Editing a minibinder against a CoA-binding protein

The target was a CoA-binding protein from unclassified Opitutaceae.

Target sequence: MTINEAAKQFLSQPRIAVVGVSRDSKQAANFVFRKLRDSGRRVIPVNPAVTEIEGTTCYPTVKAIPDGVSAAAVFTSSKLSEQIVRECAEAGVRFVWLHRSVGGGSASNDAIAVGRGAKLVVIPSGCPAMFCEPVDFGHKCMRWCLQLTGSIPKEIDA

Starting binder sequence: SDEEFERYKEELENGDDSEEIFKDAVKNNDKELLYYFYLVGKRWYEKNGLDEDADDLEELMKEIMR

The predicted pose of the binder on its target:
């Protein structure tokens, strides 16, 4: 499966969680939350420390979301990603995006292995904002650079 | 220059072929054009308060322009 195919399937999910939003609206997770919401998607913020983010009810975990979600974008520390992916699998999530630009981001080999073992589609790099049309020039540049350096793989299951 | 930057910014943000231009700039090692791509992308991130992403883009562009 190519990353373009995986991104398309992820972004087509009816309900998408964004894990790691914060009260600081200048965080990447918060931008992605707004980008997906403003595109007309049903987006649910997740952060155990807050009950509301940018005018939307925020849930402490993916499992706590009423009616569930089929996709989750993860922006937390990579140290938390393995646990979050396990929780996603238990909650019936099918698509997990582990955010990564420079360095490791939220991606880790353990988190990817947990997701694959649970038969989830794991996107181990990039950001939903790089694929959610219309894509702004900042995220276009970032995507092209990451693809050129190989930090965004062409195939996610290679 | 500021005038060159504004012209490139308009072309890059509105142009359908900006990805091809970027790829050609890399292939041809056109460091001046790559620098303008970086400036437009970085300023976009800074304008939107995404300072960590602006720093990340700078790091990646330094690697590409080596």
């Amino acid at each position: 499966m190519t990353i373009n195919e995986a991104a398309k399937q992820f972004l087509s999910q009816p309900r998408i969680a964004v894990v790691g939003v914060s009260r600081d609206s200048k965080q990447a997770a918060n931008f992605v939350f707004r980008k997906l919401r403003d595109s007309g998607r049903r987006v649910i913020p997740v952060n155990p420390a807050v009950t509301e983010i940018e005018g939307t009810t925020c849930y402490p975990t993916v499992k706590a979301i009423p009616d569930g979600v089929s996709a989750a974008a993860v922006f937390t520390s990579s140290k938390l990603s393995e646990q979050i992916v396990r929780e996603c699998a238990e909650a019936g999530v099918r698509f997990v995006w582990l955010h990564r630009s420079v360095g490791g981001g939220s991606a880790s080999n353990d988190a990817i292995a947990v997701g694959r073992g649970a038969k989830l589609v794991v996107i181990p790099s990039g950001c939903p904002a790089m694929f959610c049309e219309p894509v702004d020039f900042g995220h276009k540049c970032m995507r092209w650079c990451l693809q050129l350096t190989g930090s965004i793989p062409k195939e996610i299951d290679a | 220059s500021d005038e060159e930057f504004e012209r490139y910014k308009e072309e890059l943000e509105n142009g359908d072929d900006s990805e091809e231009i970027f790829k050609d700039a890399v292939k041809n090692n056109d460091k001046e054009l790559l620098y303008y791509f970086y400036l437009v992308g970085k300023r976009w991130y800074e304008k939107n308060g995404l300072d960590e992403d602006a720093d990340d883009l700078e790091e990646l562009m330094k690697e590409i322009m080596r």

All structures and outcomes here came from computed predictions of the complex, and none was measured.

The first round made the edit L50E in a binder loop, where leucine rested against the target's F31. The design ranked far lower than its parent, the starting sequence, and was dropped. Glutamate left F31 and only grazed target K26. Binder Y45 also lost target H139, and binder D56 lost its hydrogen bond to target S101. A charged side chain was probably a poor partner for the aromatic ring, and a new salt bridge between binder E19 and target R143 did not compensate.

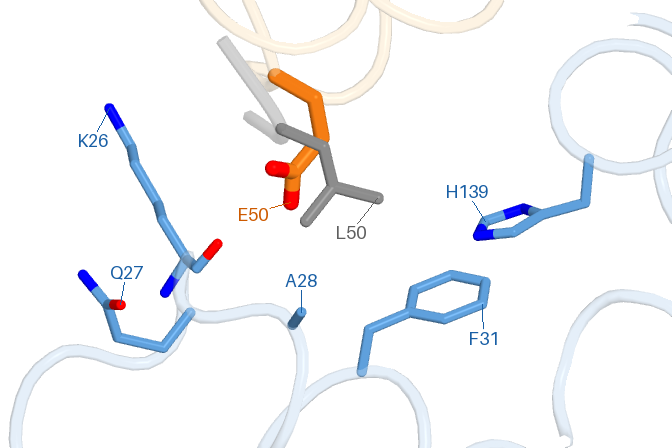
L50E is shown near target K26, F31 and H139, with the old side chain gray, the new one orange and the target's residues blue. Throughout, dashed lines are the polar contacts of just the one model drawn; a bond that most other predictions lack is treated as absent in the text.

Round two tried Y45F in the binder's third helix. The tyrosine lay against target G138, H139 and M142 and formed a hydrogen bond to the backbone of G138. This design ranked higher and became the parent. Phenylalanine kept the same packing without the hydrogen bond, while binder F22 took over from I64 in touching target L148. The ring seems to have been the useful part: a hydroxyl must shed water to enter an interface, and its hydrogen bond may not have repaid that cost.

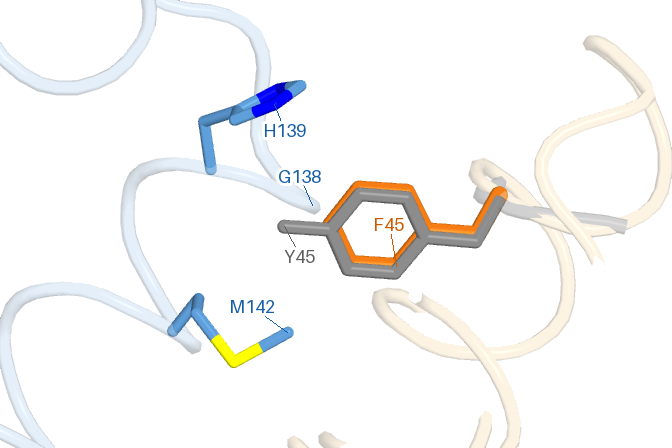
Y45F is shown with target G138, H139 and M142.

In round three, E32K reversed a charge in the binder's third helix, at a position with no stable target contact. The ranking hardly moved, so the parent stayed. Lysine found no lasting partner either, which probably explains the indifference, although the contact with target L148 passed back from binder F22 to I64.

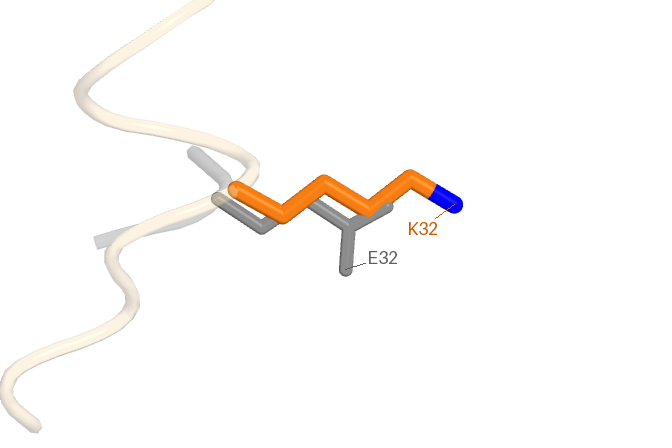
E32K is shown, with no target residue near enough to draw.

Round four tested V26F in the binder's second helix, where valine touched target L148. It ranked about level with the parent and was set aside. Phenylalanine met the same leucine. Elsewhere, binder E59 reached target V102 and binder L60 reached target M142, while binder W44 lost target H139. The larger ring apparently offered L148 little that valine did not already supply.

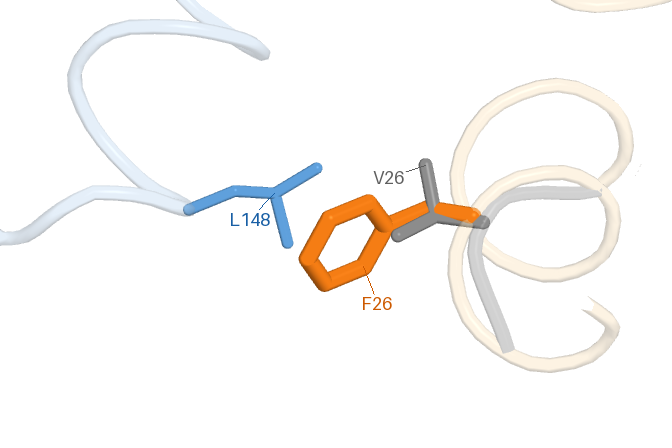
V26F is shown beside target L148.

Round five combined W44F and M61F. W44, in the binder's third helix, touched target F31, D136, G138 and H139, and M61, in the fourth, touched target C145. The pair ranked higher, and both edits joined Y45F in the new parent.

F44 kept only F31 and D136, whereas F61 spanned target C141 and C145. Around them, binder L60 gained target M142, and binder F22 and I64 traded partners, F22 moving to target C145 and I64 to target L148. A rigid ring may have covered the fairly nonpolar cysteines better than flexible methionine, and a smaller ring may have fitted more easily at position 44. Neither edit was tried alone, so the credit could not be divided.

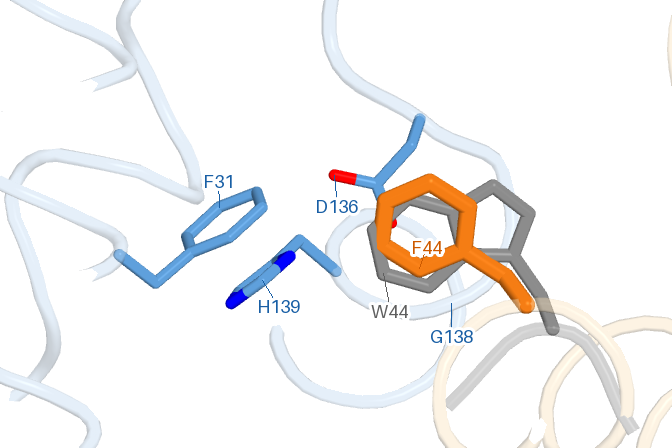
W44F is shown with target F31, D136, G138 and H139.

Round six made F37I in the binder's third helix, where the ring contacted target F137, C141 and W144. The result ranked about the same, and F37 was retained. Isoleucine reached only F137, suggesting that the ring's further contacts contributed little in this parent.

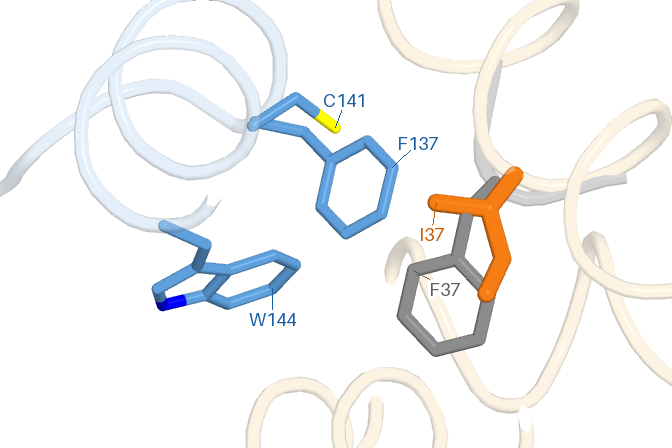
F37I is shown with target F137, C141 and W144.

Round seven paired E13I with N29G. In the binder's first helix, E13 leaned on target F137, while the loop residue N29 had no consistent partner on the target. With the ranking essentially unchanged, neither edit was kept. I13 still touched F137, and G29 remained uninvolved. A hydrophobic side chain might be expected to suit phenylalanine better, but the contacts did not reveal why it brought no gain.

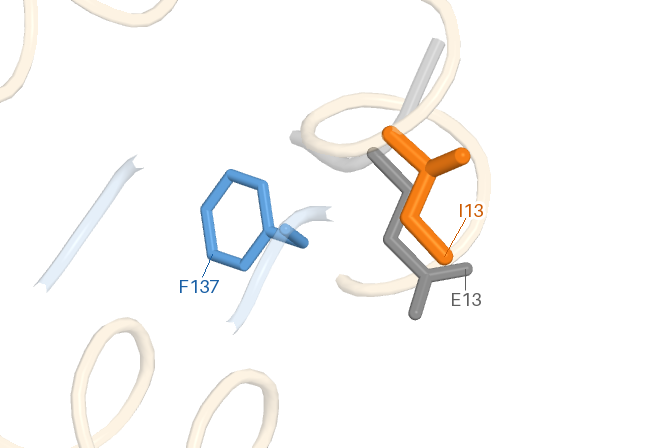
E13I is shown beside target F137.

In round eight, L33T accompanied F37I in the binder's third helix. L33 made no regular contact with the target, and F37 lay against target F137, C141 and W144. This variant also ranked alongside the parent and was left behind. T33 stayed out of the interface and I37 again held only F137, so that smaller hydrophobic contact appeared sufficient.

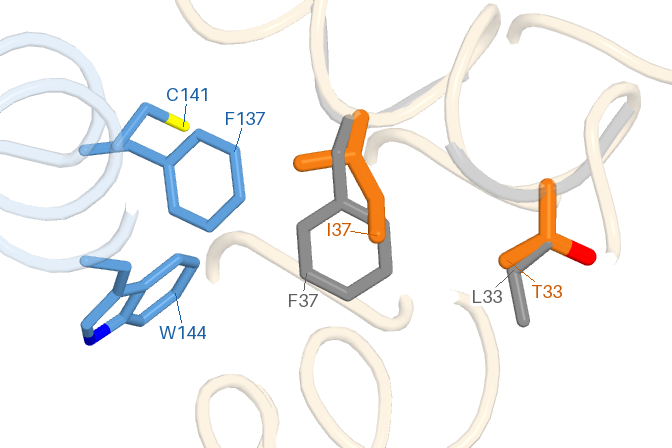
F37I and L33T are shown with target F137, C141 and W144.

Round nine applied E13I alone, replacing the binder glutamate that touched target F137. It ranked neither clearly higher nor lower, and the parent stood. Isoleucine preserved the contact, and binder I64 regained target C145. This made it unlikely that N29G had been masking a benefit in round seven.

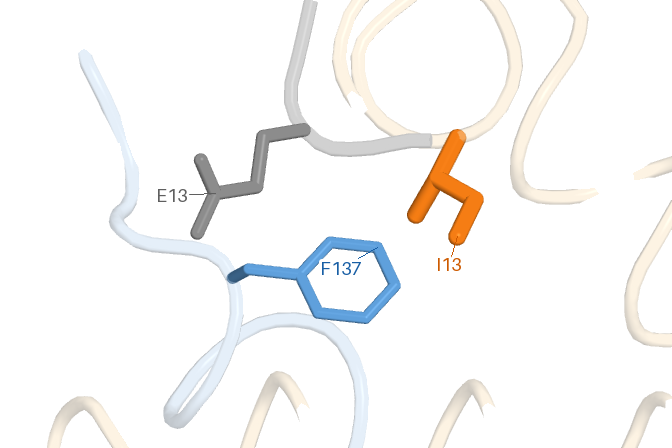
E13I is shown near target F137, with the old binder laid onto the new pose.

Round ten tried E13Q, removing the charge from the same neighbor of target F137 while keeping roughly its size. The design ranked on a par with the parent and was not adopted. Glutamine made no persistent target contact. Since charged, neutral polar and hydrophobic residues all fared alike, binder position 13 probably mattered little.

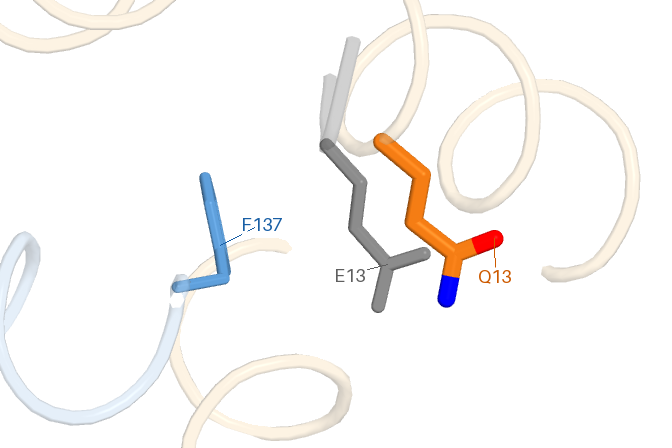
E13Q is shown with target F137.

Round eleven introduced S18M in the binder's second helix, where serine only brushed target F137 and W144. No real change in rank followed, and serine stayed. Despite its length, methionine merely skimmed W144, while binder I64 picked up target C145. The added nonpolar surface apparently found no snug place on the target.

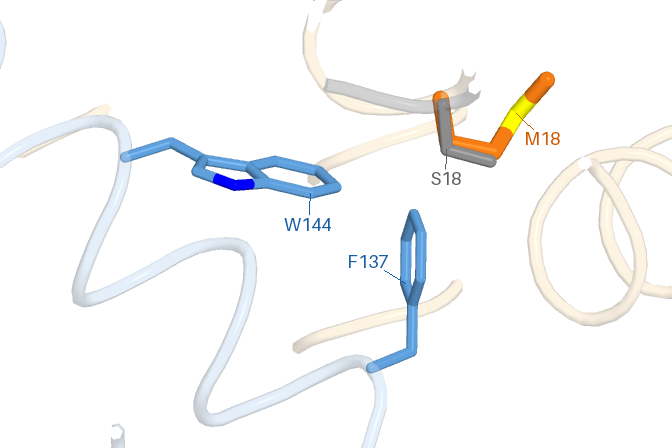
S18M is shown with target F137 and W144.

Round twelve made S18A at that same binder serine on the fringe of target F137 and W144. Alanine ranked about even with the parent and was not carried forward. It kept the faint contacts with both rings, suggesting that neither the hydroxyl nor side-chain size counted for much here.

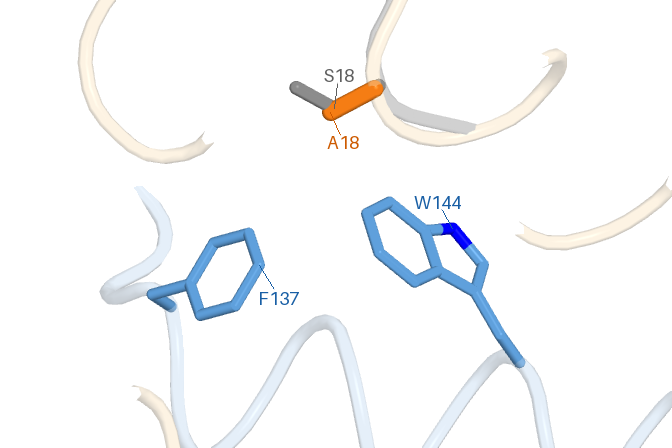
S18A is shown beside target F137 and W144.

Round thirteen joined L12Y with G49E. L12, in the binder's first helix, sat against target F137, and the loop residue G49 just reached target K26. Together the edits left the ranking much as it was, and the parent remained. Y12 made only glancing contact with F137, while E49 settled against K26 without a salt bridge. A loss and a gain may have cancelled, or both may have been minor.

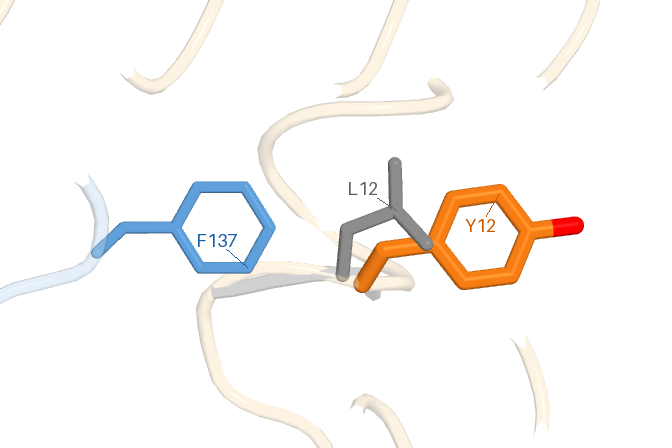
L12Y is shown with target F137.

Round fourteen combined Y8Q with F37I. Y8, in the binder's first helix, had no sustained target contact, whereas F37 met target F137, C141 and W144. The design ranked close to the parent and did not replace it. Q8 made no lasting contact, I37 retained only F137, and binder F22 added target L148. Across these different backgrounds, isoleucine seemed an adequate substitute at position 37, though never a better one.

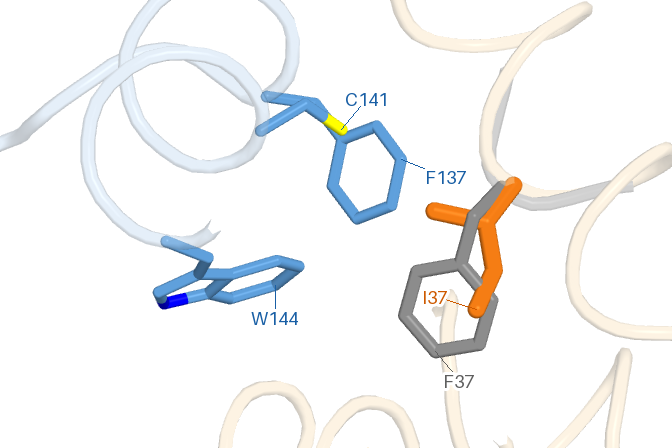
F37I is shown near target F137, C141 and W144.

Round fifteen tested E10K and E59I. E10, in the binder's first helix, lacked a regular target partner, and E59, in the fourth, rested on target V102. The ranking held roughly steady, and both edits were dropped. K10 stayed uninvolved, and I59 touched the same valine. The nonpolar stem of glutamate may already have provided what that contact needed.

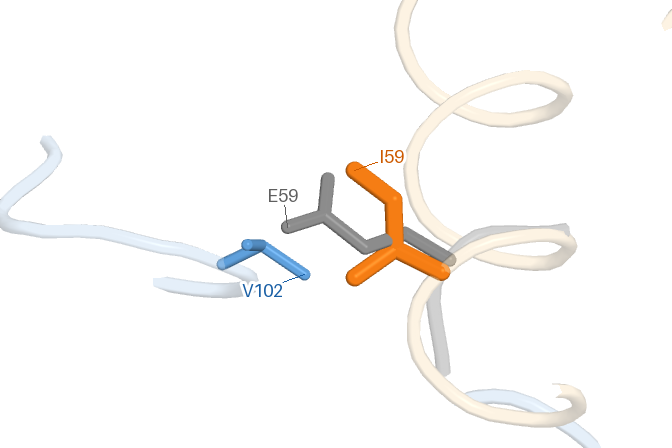
E59I is shown beside target V102.

Round sixteen paired E19V with L57F. E19, in the binder's second helix, lay on target W144, and L57, in the fourth, sat against target C141 and M142. This design ranked far lower than the parent and was discarded. Both new residues kept those partners, but binder D56 and L60 lost target M142, and binder F61 lost target C141. The losses clustered around position 57, suggesting that the bulkier ring crowded its neighbors away from the target helix. Neither edit was isolated, however, so E19V could also have been responsible.

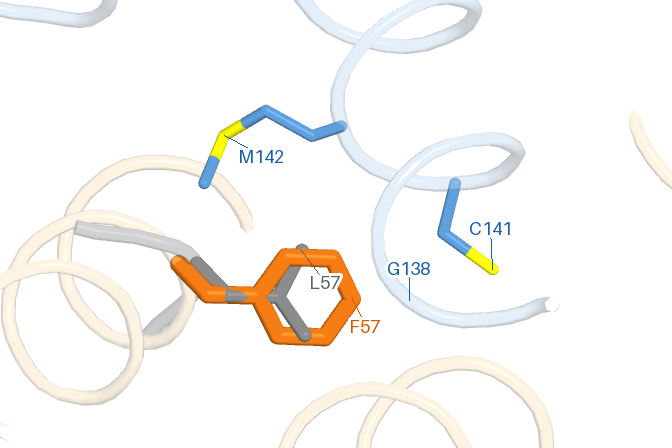
L57F is shown with target G138, C141 and M142.

The best design overall came from round five and carried W44F, Y45F and M61F. It ranked far higher than the starting binder, and its interface was predicted with confidence.

Final binder sequence: SDEEFERYKEELENGDDSEEIFKDAVKNNDKELLYYFYLVGKRFFEKNGLDEDADDLEELFKEIMR

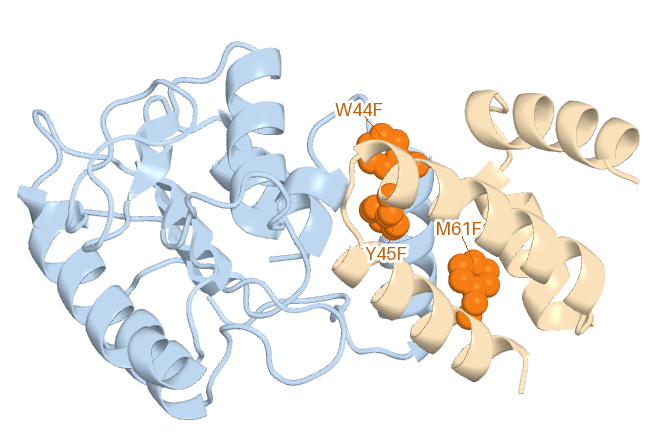
The whole final complex is shown with the target pale blue, the binder pale orange and the side chains that differ from the start as orange spheres.

The predictions favored a closely fitted, mostly nonpolar surface along the target helix running from G138 to T149. Binder position 45 did better with phenylalanine than tyrosine against target G138, H139 and M142. Phenylalanines at 44 and 61 were favored as a pair, one against target F31 and D136, the other over target C141 and C145. Binder L50 also covered F31, while L57 and L60 lay along the target helix. Binder F22, V26 and I64 extended the hydrophobic surface toward target W144 and L148, and binder D56 supplied a hydrogen bond to target S101, though among these only V26 was edited. Around target F137, binder position 37 accepted either phenylalanine or isoleucine, and positions 13 and 18 showed no preference among the residues tried.

The changes to avoid, for predicted binding, were glutamate in place of the leucine at binder position 50 and the combination of L57F with E19V. Extra bulk or hydrophobicity at binder positions 13, 18, 26 and 59 brought no clear gain, so the predictions appeared to reward the fit of nonpolar side chains more than their size.